The target was TusA from Gammaproteobacteria, a small sulfurtransferase that relays sulfur between other proteins. The binder was a nanobody of 114 residues, numbered here sequentially along its chain rather than by an antibody convention. Every structure and binding outcome below was computed from models of the complex, and none was measured.

Target sequence: MPDRILDASGLHCPMPLLKTKLELNGMSPGQELEVIATDAGSARDIPAFLKLSSHELMSSSEADGCYHFVIRCGQR

Starting nanobody: QVQLVETGGGLVQPGGSLRLSCTASGFTLPPIYMTWYRQAPGKQRELVAVIRVSDDSTNYTDSVRGRFTISRDNTKNMVYLQMNSLKPEDTAVYYCNVVVDDSWGQGTQVTVSS

The predicted pose of the binder on its target:
Amino acid sequence: MPDRILDASGLHCPMPLLKTKLELNGMSPGQELEVIATDAGSARDIPAFLKLSSHELMSSSEADGCYHFVIRCGQR
Amino acid sequence: QVQLVETGGGLVQPGGSLRLSCTASGFTLPPIYMTWYRQAPGKQRELVAVIRVSDDSTNYTDSVRGRFTISRDNTKNMVYLQMNSLKPEDTAVYYCNVVVDDSWGQGTQVTVSS
Repeated sequence: MPDRILDASGLHCPMPLLKTKLELNGMSPGQELEVIATDAGSARDIPAFLKLSSHELMSSSEADGCYHFVIRCGQR
Repeated sequence: QVQLVETGGGLVQPGGSLRLSCTASGFTLPPIYMTWYRQAPGKQRELVAVIRVSDDSTNYTDSVRGRFTISRDNTKNMVYLQMNSLKPEDTAVYYCNVVVDDSWGQGTQVTVSS
């Protein structure tokens, strides 16, 4: 079960990524954030951001235009 | 370390224009977005505009859409904010930022007053 859920559905680029970054900045390492997004551009931007960060993408799935990410907060 | 220097602020009458510049240097990681934020006294810092580095697509907060234009010069690591039809509610310190780093510059003061 995630420690936080960010529902970014209906939001367009860049808001899902920016809100994801802001939530993670308020979390402790090892905590998990679930992000829900519907913007296809964000489906590419969020993993791209995570690859450049200390955060870890734990899972990624898509169904019916809805993208789900589970992210473990890293050290920074 | 990322270094951010904002310039171009000043005092302007309502309806006027200003062009803000941000020089960003010291990147250790490529940015994904370059952004402008603003903070009025006693208020939280708010997003104003964003440009996606990969394709130069842009987005704006609703209160500035149609009046402000973000752009960048990728050969000089500069980002700009063209501010037209300025209103007193645009008065704030303006900051640029890059998504992959939480560093902030000193900002540049914009004051719109009749």

The site on TusA was mostly helical. The loop residues C13 and P14 led into a stretch bearing M15, L17, L18, K21 and N25, and another helical stretch supplied G41, R44, D45, A48, F49 and L52. The surface thus mixed hydrophobic side chains with the positive charges of K21 and R44 and the negative charge of D45.

The starting nanobody met this site with L29, I32 and Y33 from CDR1, V50, R52 and N59 from CDR2, V99, V100 and D102 from CDR3, and L47 from the framework. Each trial changed the best design so far, called the parent sequence, and was compared with it. All changes were to the binder.

## Trial 1: R52Q

R52Q, in CDR2, was predicted to impair binding. The arginine had formed a salt bridge with the target's D45 while lying close to the like charge of the target's R44. Neutral glutamine would remove both the attraction and the repulsion, and the variant could not be placed reliably on the target. The arginine's favorable interaction probably outweighed the cost of its positive neighbor.

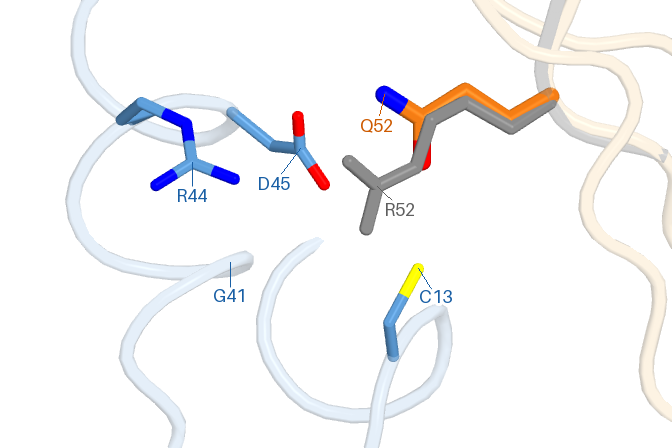
R52Q is laid onto the parent's pose near target residues C13, G41, R44 and D45, with the old side chain gray, the new one orange and the target's residues blue. Each close-up shows one of several predicted models, with close polar atoms joined by dashes; the discussion ignores those that don't recur across predictions.

## Trial 2: Y33N+D102G

With Y33N+D102G, the modelled interaction got weaker. In CDR1, Y33 had rested against the target's C13, P14, L17 and D45 and hydrogen-bonded to D45. In CDR3, D102 had paired with the target's K21. Asparagine is much smaller than tyrosine and glycine has no side chain, so both sets of contacts were at risk. The model gave no dependable arrangement, and the loss could not be assigned to either change alone.

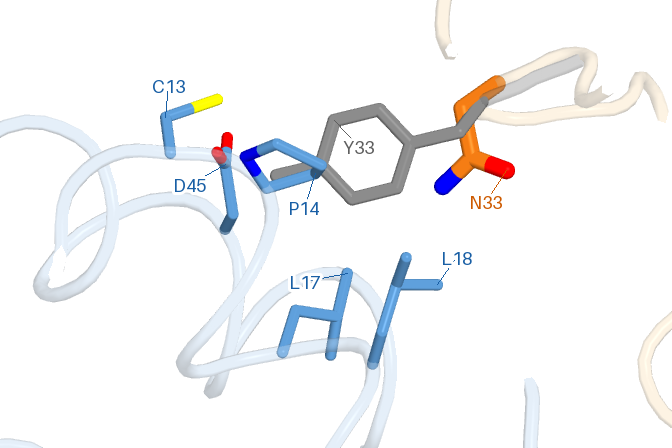
Y33N is overlaid on the parent's pose beside target residues C13, P14, L17, L18 and D45.

## Trial 3: N59W

N59W, in CDR2, came out ahead in the prediction. The asparagine had touched the target's P14 and hydrogen-bonded to the backbone of C13. Tryptophan gave up that bond but kept the contact with P14. Elsewhere, the binder's Y33 gained contact with the target's L18, and R52 gained a hydrogen bond to the backbone of the target's G41.

Aromatic rings associate well with proline, so the broad indole may have covered P14 better and helped seat the neighboring residues. W59 entered the parent sequence.

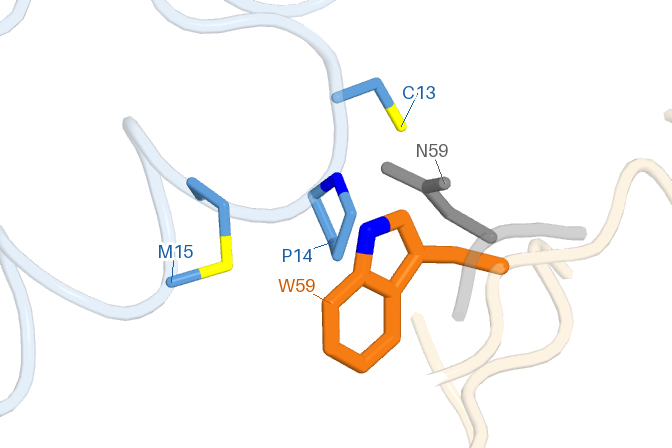
N59W is shown with target residues C13, P14 and M15.

## Trial 4: R52Q+D102S

The pair R52Q+D102S was predicted to be very harmful. In the new parent, R52 engaged the target's D45 and G41, while D102 had a salt bridge to the target's K21 and a hydrogen bond to N25. Neither replacement could form a salt bridge, and the complex was too uncertain to describe. R52Q had already been unfavorable alone, so the result said little about serine at position 102.

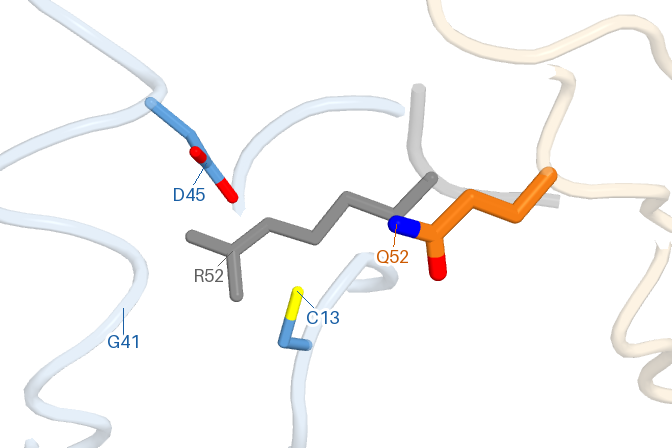
R52Q is shown with target residues C13, G41 and D45.

## Trial 5: D102N

D102N was predicted to improve binding. Replacing this CDR3 carboxylate with an amide of similar size removed the salt bridge to the target's K21 and preserved the hydrogen bond to N25. The contacts alone did not explain the gain. One possibility is that the ion pair barely repaid the cost of stripping water from its charges, a cost that is lower for an amide. N102 was carried forward with W59.

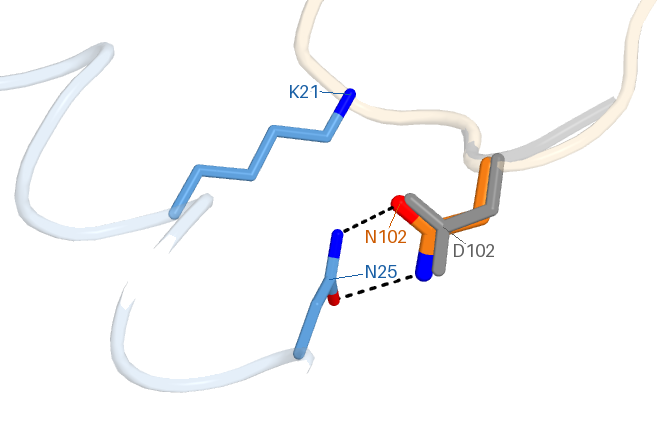
D102N is shown with target residues K21 and N25.

## Trial 6: Y33R+N102H

Y33R+N102H came out far behind in the prediction. The binder's Y33 had spanned the target's C13, P14, L17, L18 and D45, and N102 had hydrogen-bonded to N25. No trustworthy arrangement emerged for the variant. Arginine might in principle pair with D45, but it would bring a charge into a largely nonpolar patch, while histidine would alter the hydrogen-bond geometry at position 102. Their effects could not be separated.

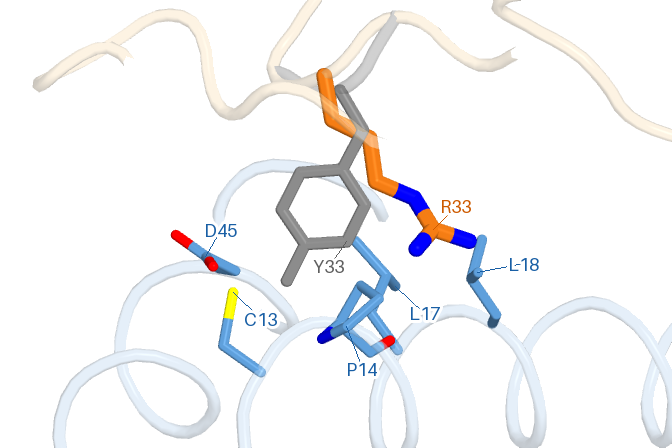
Y33R is superimposed on the parent's pose among target residues C13, P14, L17, L18 and D45.

## Trial 7: Y33K

Y33K made the modelled interaction much weaker, and the nanobody's position became uncertain. This time the CDR1 tyrosine was the only residue changed. Lysine offered a charge complementary to the target's D45, but its thin, flexible chain was probably a poor substitute for a flat ring lying against P14, L17 and L18.

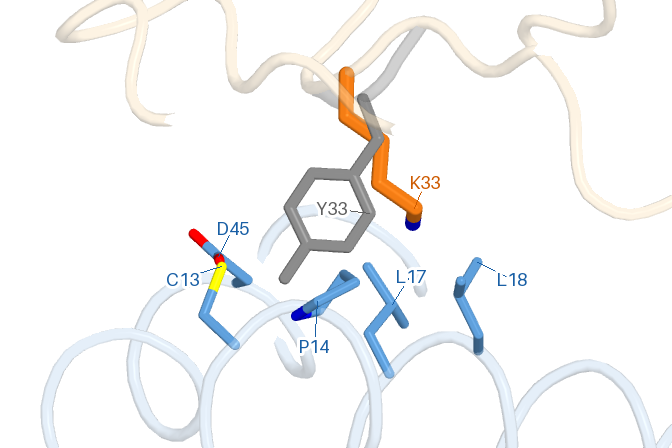
Y33K is laid onto the parent's pose near target residues C13, P14, L17, L18 and D45.

## Trial 8: I32M+N102P

A large impairment of binding was predicted for I32M+N102P. In CDR1, I32 had fitted against the target's D45, A48, F49 and L52, and in CDR3, N102 had bonded to N25. The variant's placement was too doubtful to yield contacts. Methionine is hydrophobic but lacks isoleucine's compact, branched shape, while proline restricts the backbone and has no polar side chain. Either change, or both, could have been responsible.

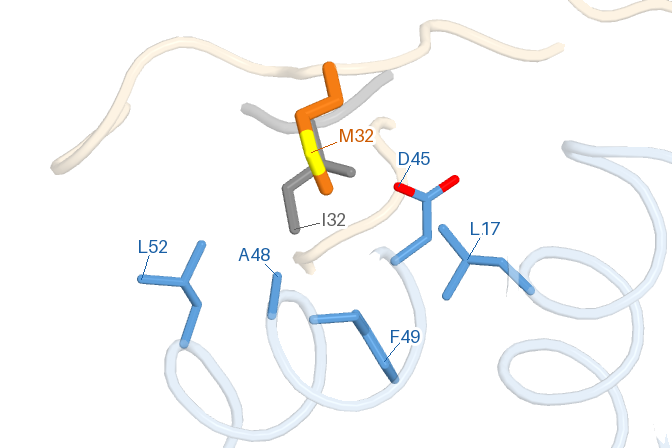
I32M is shown with target residues L17, D45, A48, F49 and L52.

## Trial 9: V100I+D101N

V100I+D101N, both in CDR3, was predicted to be helpful. Isoleucine touched the target's L52 as valine had, and N101 kept the backbone hydrogen bond that D101 had made to the target's K21. The binder's N102 lost its bond to N25.

These contacts offered no clear explanation. Isoleucine's extra carbon may have improved the fit against L52, or the loop may have benefited from losing another negative charge. Neither change was tried alone, and both joined the parent sequence.

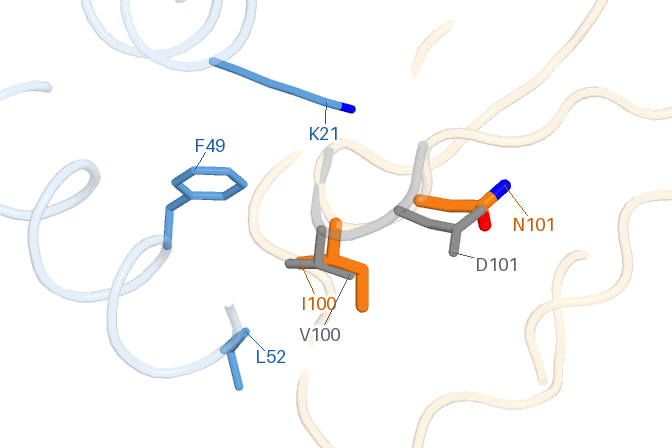
V100I+D101N is shown with target residues K21, F49 and L52.

## Trial 10: Y33T

Y33T was predicted to impair binding severely. Threonine only grazed the target's P14, L17 and L18, and the tyrosine's contact with C13 and hydrogen bond to D45 were gone. The binder's V99 picked up a contact with the target's F49, which evidently did not compensate. Although threonine has a hydroxyl, it appeared too short to fill the space or reach D45.

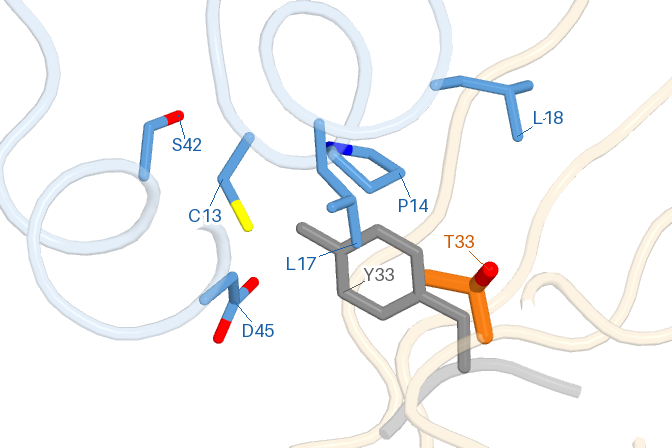
Y33T is shown with target residues C13, P14, L17, L18, S42 and D45.

## Trial 11: R52N

With R52N, the modelled interaction got much weaker. The CDR2 arginine had reached both the target's D45 and the backbone of G41, whereas the variant found no convincing placement. Asparagine is neutral and shorter even than glutamine, so it probably could not replace either interaction.

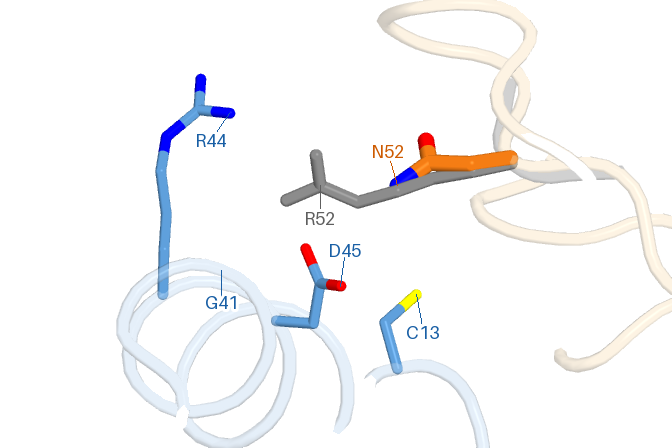
R52N is overlaid on the parent's pose beside target residues C13, G41, R44 and D45.

## Trial 12: V99L

V99L, in CDR3, came out well behind its parent in the prediction. Leucine retained valine's contact with the target's L17 and its backbone hydrogen bond to K21, and it also reached F49. Nothing in those contacts accounted for so large a loss. The position may have required valine's small size, or its branching next to the backbone, which favors an extended chain.

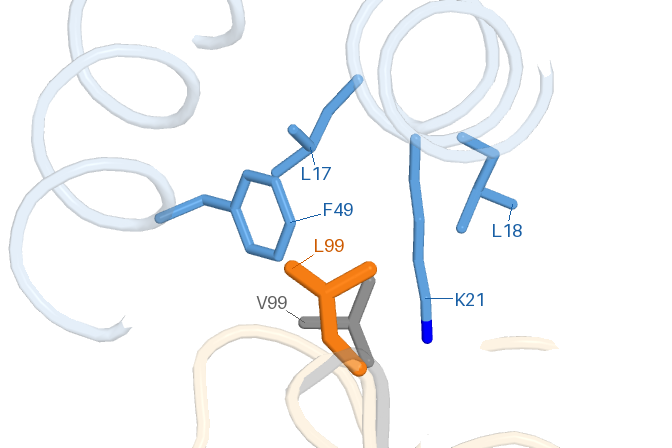
V99L is shown with target residues L17, L18, K21 and F49.

## Trial 13: V99F

V99F was predicted to be strongly harmful. Phenylalanine kept the backbone bond to the target's K21 and spread over L17, L18 and K21. Meanwhile, the binder's Y33 lost contact with L18, and N101 lost its backbone bond to K21. The ring seemed to gain its surface at the expense of its neighbors. Together with leucine, it suggested that position 99 had little room for added bulk.

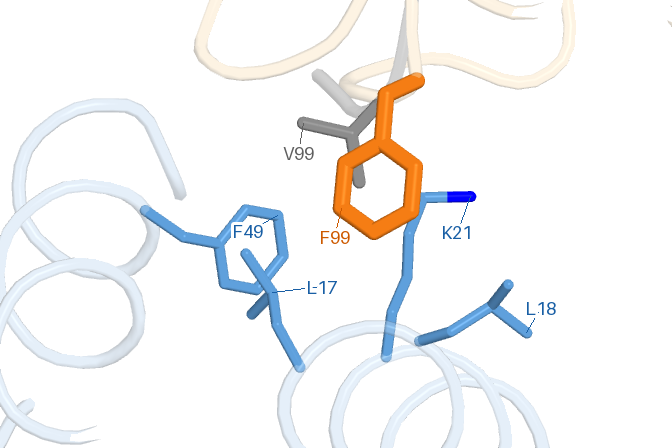
V99F is shown with target residues L17, L18, K21 and F49.

## Trial 14: Y33K

Y33K, now in the parent carrying I100 and N101, was predicted to impair binding greatly. As in trial 7, the model could not settle how the variant sat on the target. The altered CDR3 apparently did not make up for losing the tyrosine's nonpolar contacts and its hydrogen bond to the target's D45.

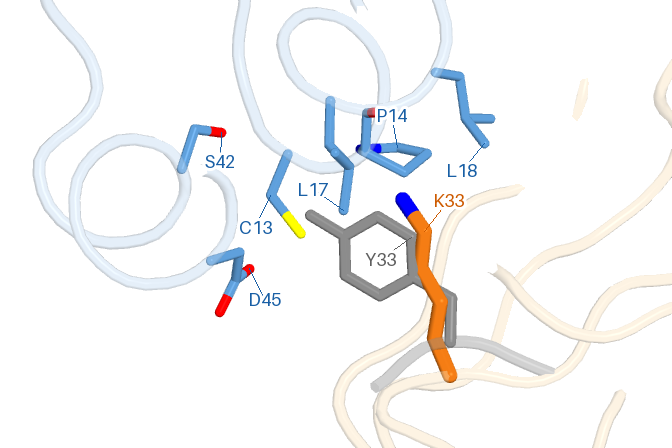
Y33K is superimposed on the parent's pose among target residues C13, P14, L17, L18, S42 and D45.

## Trial 15: R52T

R52T weakened the modelled interaction. Threonine merely brushed the target's C13, leaving behind the salt bridge to D45 and the hydrogen bond to G41. The binder's N102 regained its bond to the target's N25. Escaping the like charge of the target's R44 again seemed worth less than the interactions that arginine provided.

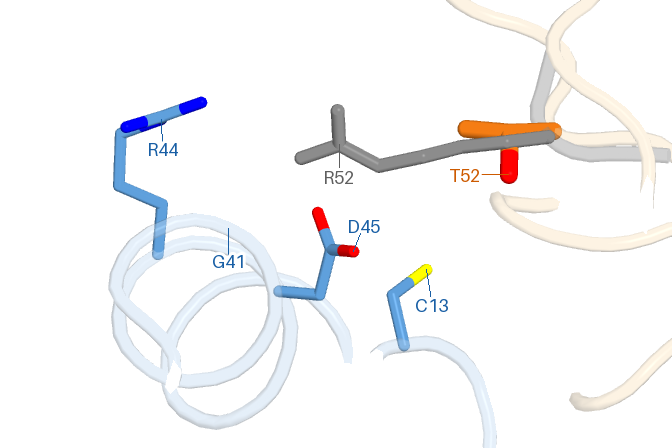
R52T is shown with target residues C13, G41, R44 and D45.

## Trial 16: Y33S

The prediction put Y33S far behind the parent sequence, with no reliable geometry for the complex. Serine retains a hydroxyl but none of the ring that had covered the target's C13, P14, L17 and L18. As with threonine, a hydroxyl so close to the backbone was unlikely to reach D45.

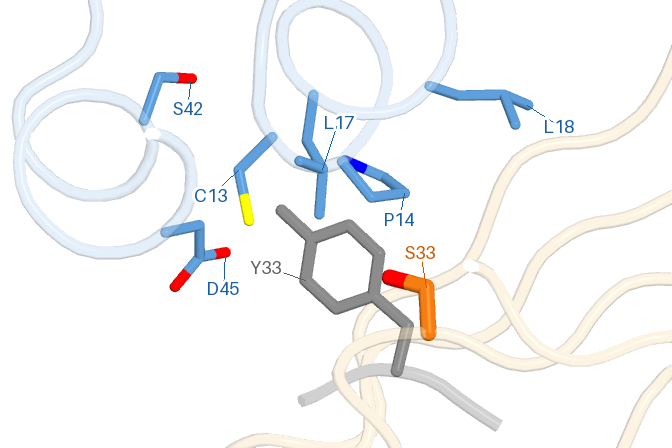
Y33S is shown with target residues C13, P14, L17, L18, S42 and D45.

## Trial 17: L29I+Y33F

L29I+Y33F, both in CDR1, was predicted to be very harmful. I29 still touched the target's L52, and F33 met the same residues as the tyrosine but could not hydrogen-bond to D45. The binder's I32 also lost contact with L52, and R52 lost its bond to the target's G41.

The missing hydroxyl was a plausible cause, since it left a carboxylate beside a nonpolar ring with one partner fewer. However, L29I may also have shifted the loop, so the hydroxyl's role was not isolated.

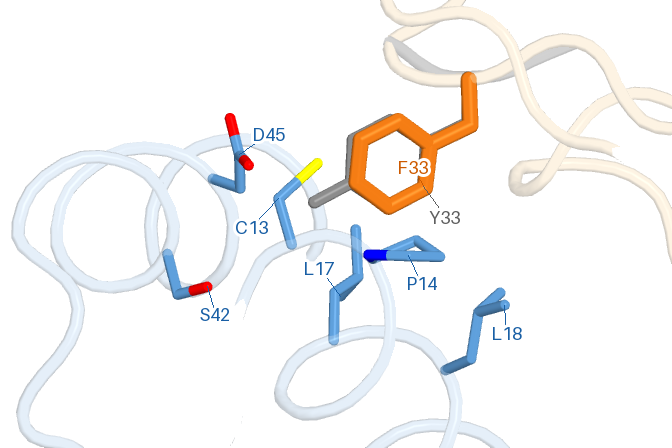
Y33F is shown with target residues C13, P14, L17, L18, S42 and D45.

## Trial 18: R52K

R52K left the modelled interaction much weaker, and the binder's placement was unresolved. Lysine preserved the positive charge, so charge alone did not explain the preference for arginine. Arginine's longer side chain ends in a flat guanidinium group with several hydrogen-bond donors, which probably let it engage the target's D45 and G41 together.

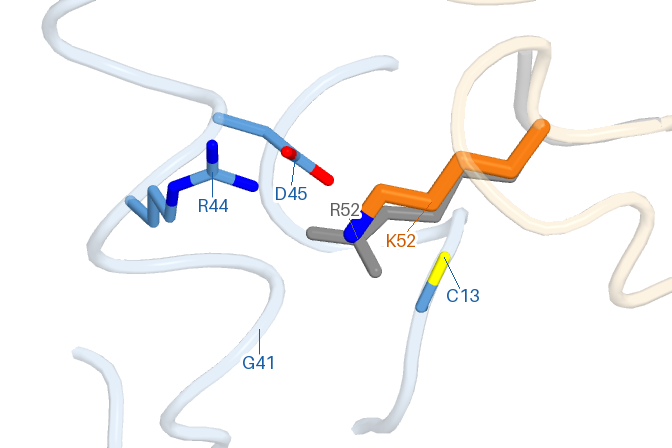
R52K is laid onto the parent's pose near target residues C13, G41, R44 and D45.

## The resulting design

The best design came from trial 9 and carried N59W+V100I+D101N+D102N. It was predicted to bind far better than the starting nanobody, and its interface was modelled with confidence. In that model, W59 touched the target's M15 as well as P14, and N102 hydrogen-bonded to the target's K21.

Final nanobody: QVQLVETGGGLVQPGGSLRLSCTASGFTLPPIYMTWYRQAPGKQRELVAVIRVSDDSTWYTDSVRGRFTISRDNTKNMVYLQMNSLKPEDTAVYYCNVVINNSWGQGTQVTVSS

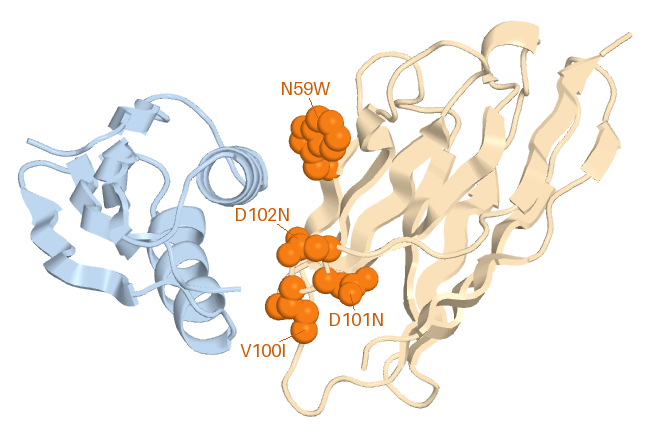
The whole final complex is shown with the target pale blue, the binder pale orange and the side chains that differ from the start as orange spheres.

## What TusA asked of a binder

The predictions favored tyrosine at binder position 33 and arginine at 52, both engaging the target's D45. Tyrosine combined a ring for the surface around P14, L17 and L18 with a hydroxyl for the carboxylate, while arginine joined a salt bridge with a bond to the backbone of G41. Small polar residues and lysine were unfavorable at both positions.

Around this core, the models favored tryptophan at binder position 59 over the target's P14, and a compact valine at 99 against L17. Binder residues L29, I32 and I100 covered the hydrophobic patch around the target's L52, while L47 and V50 met L18 and P14, though none of these was varied alone. Near the target's K21, neutral asparagine was preferred to aspartate at 102, and asparagine at 101 was favorable in combination with I100.

The predictions argued against enlarging position 99, against giving up the binder's R52 to escape the target's R44, and against assuming that an opposite charge or an extra contact must help.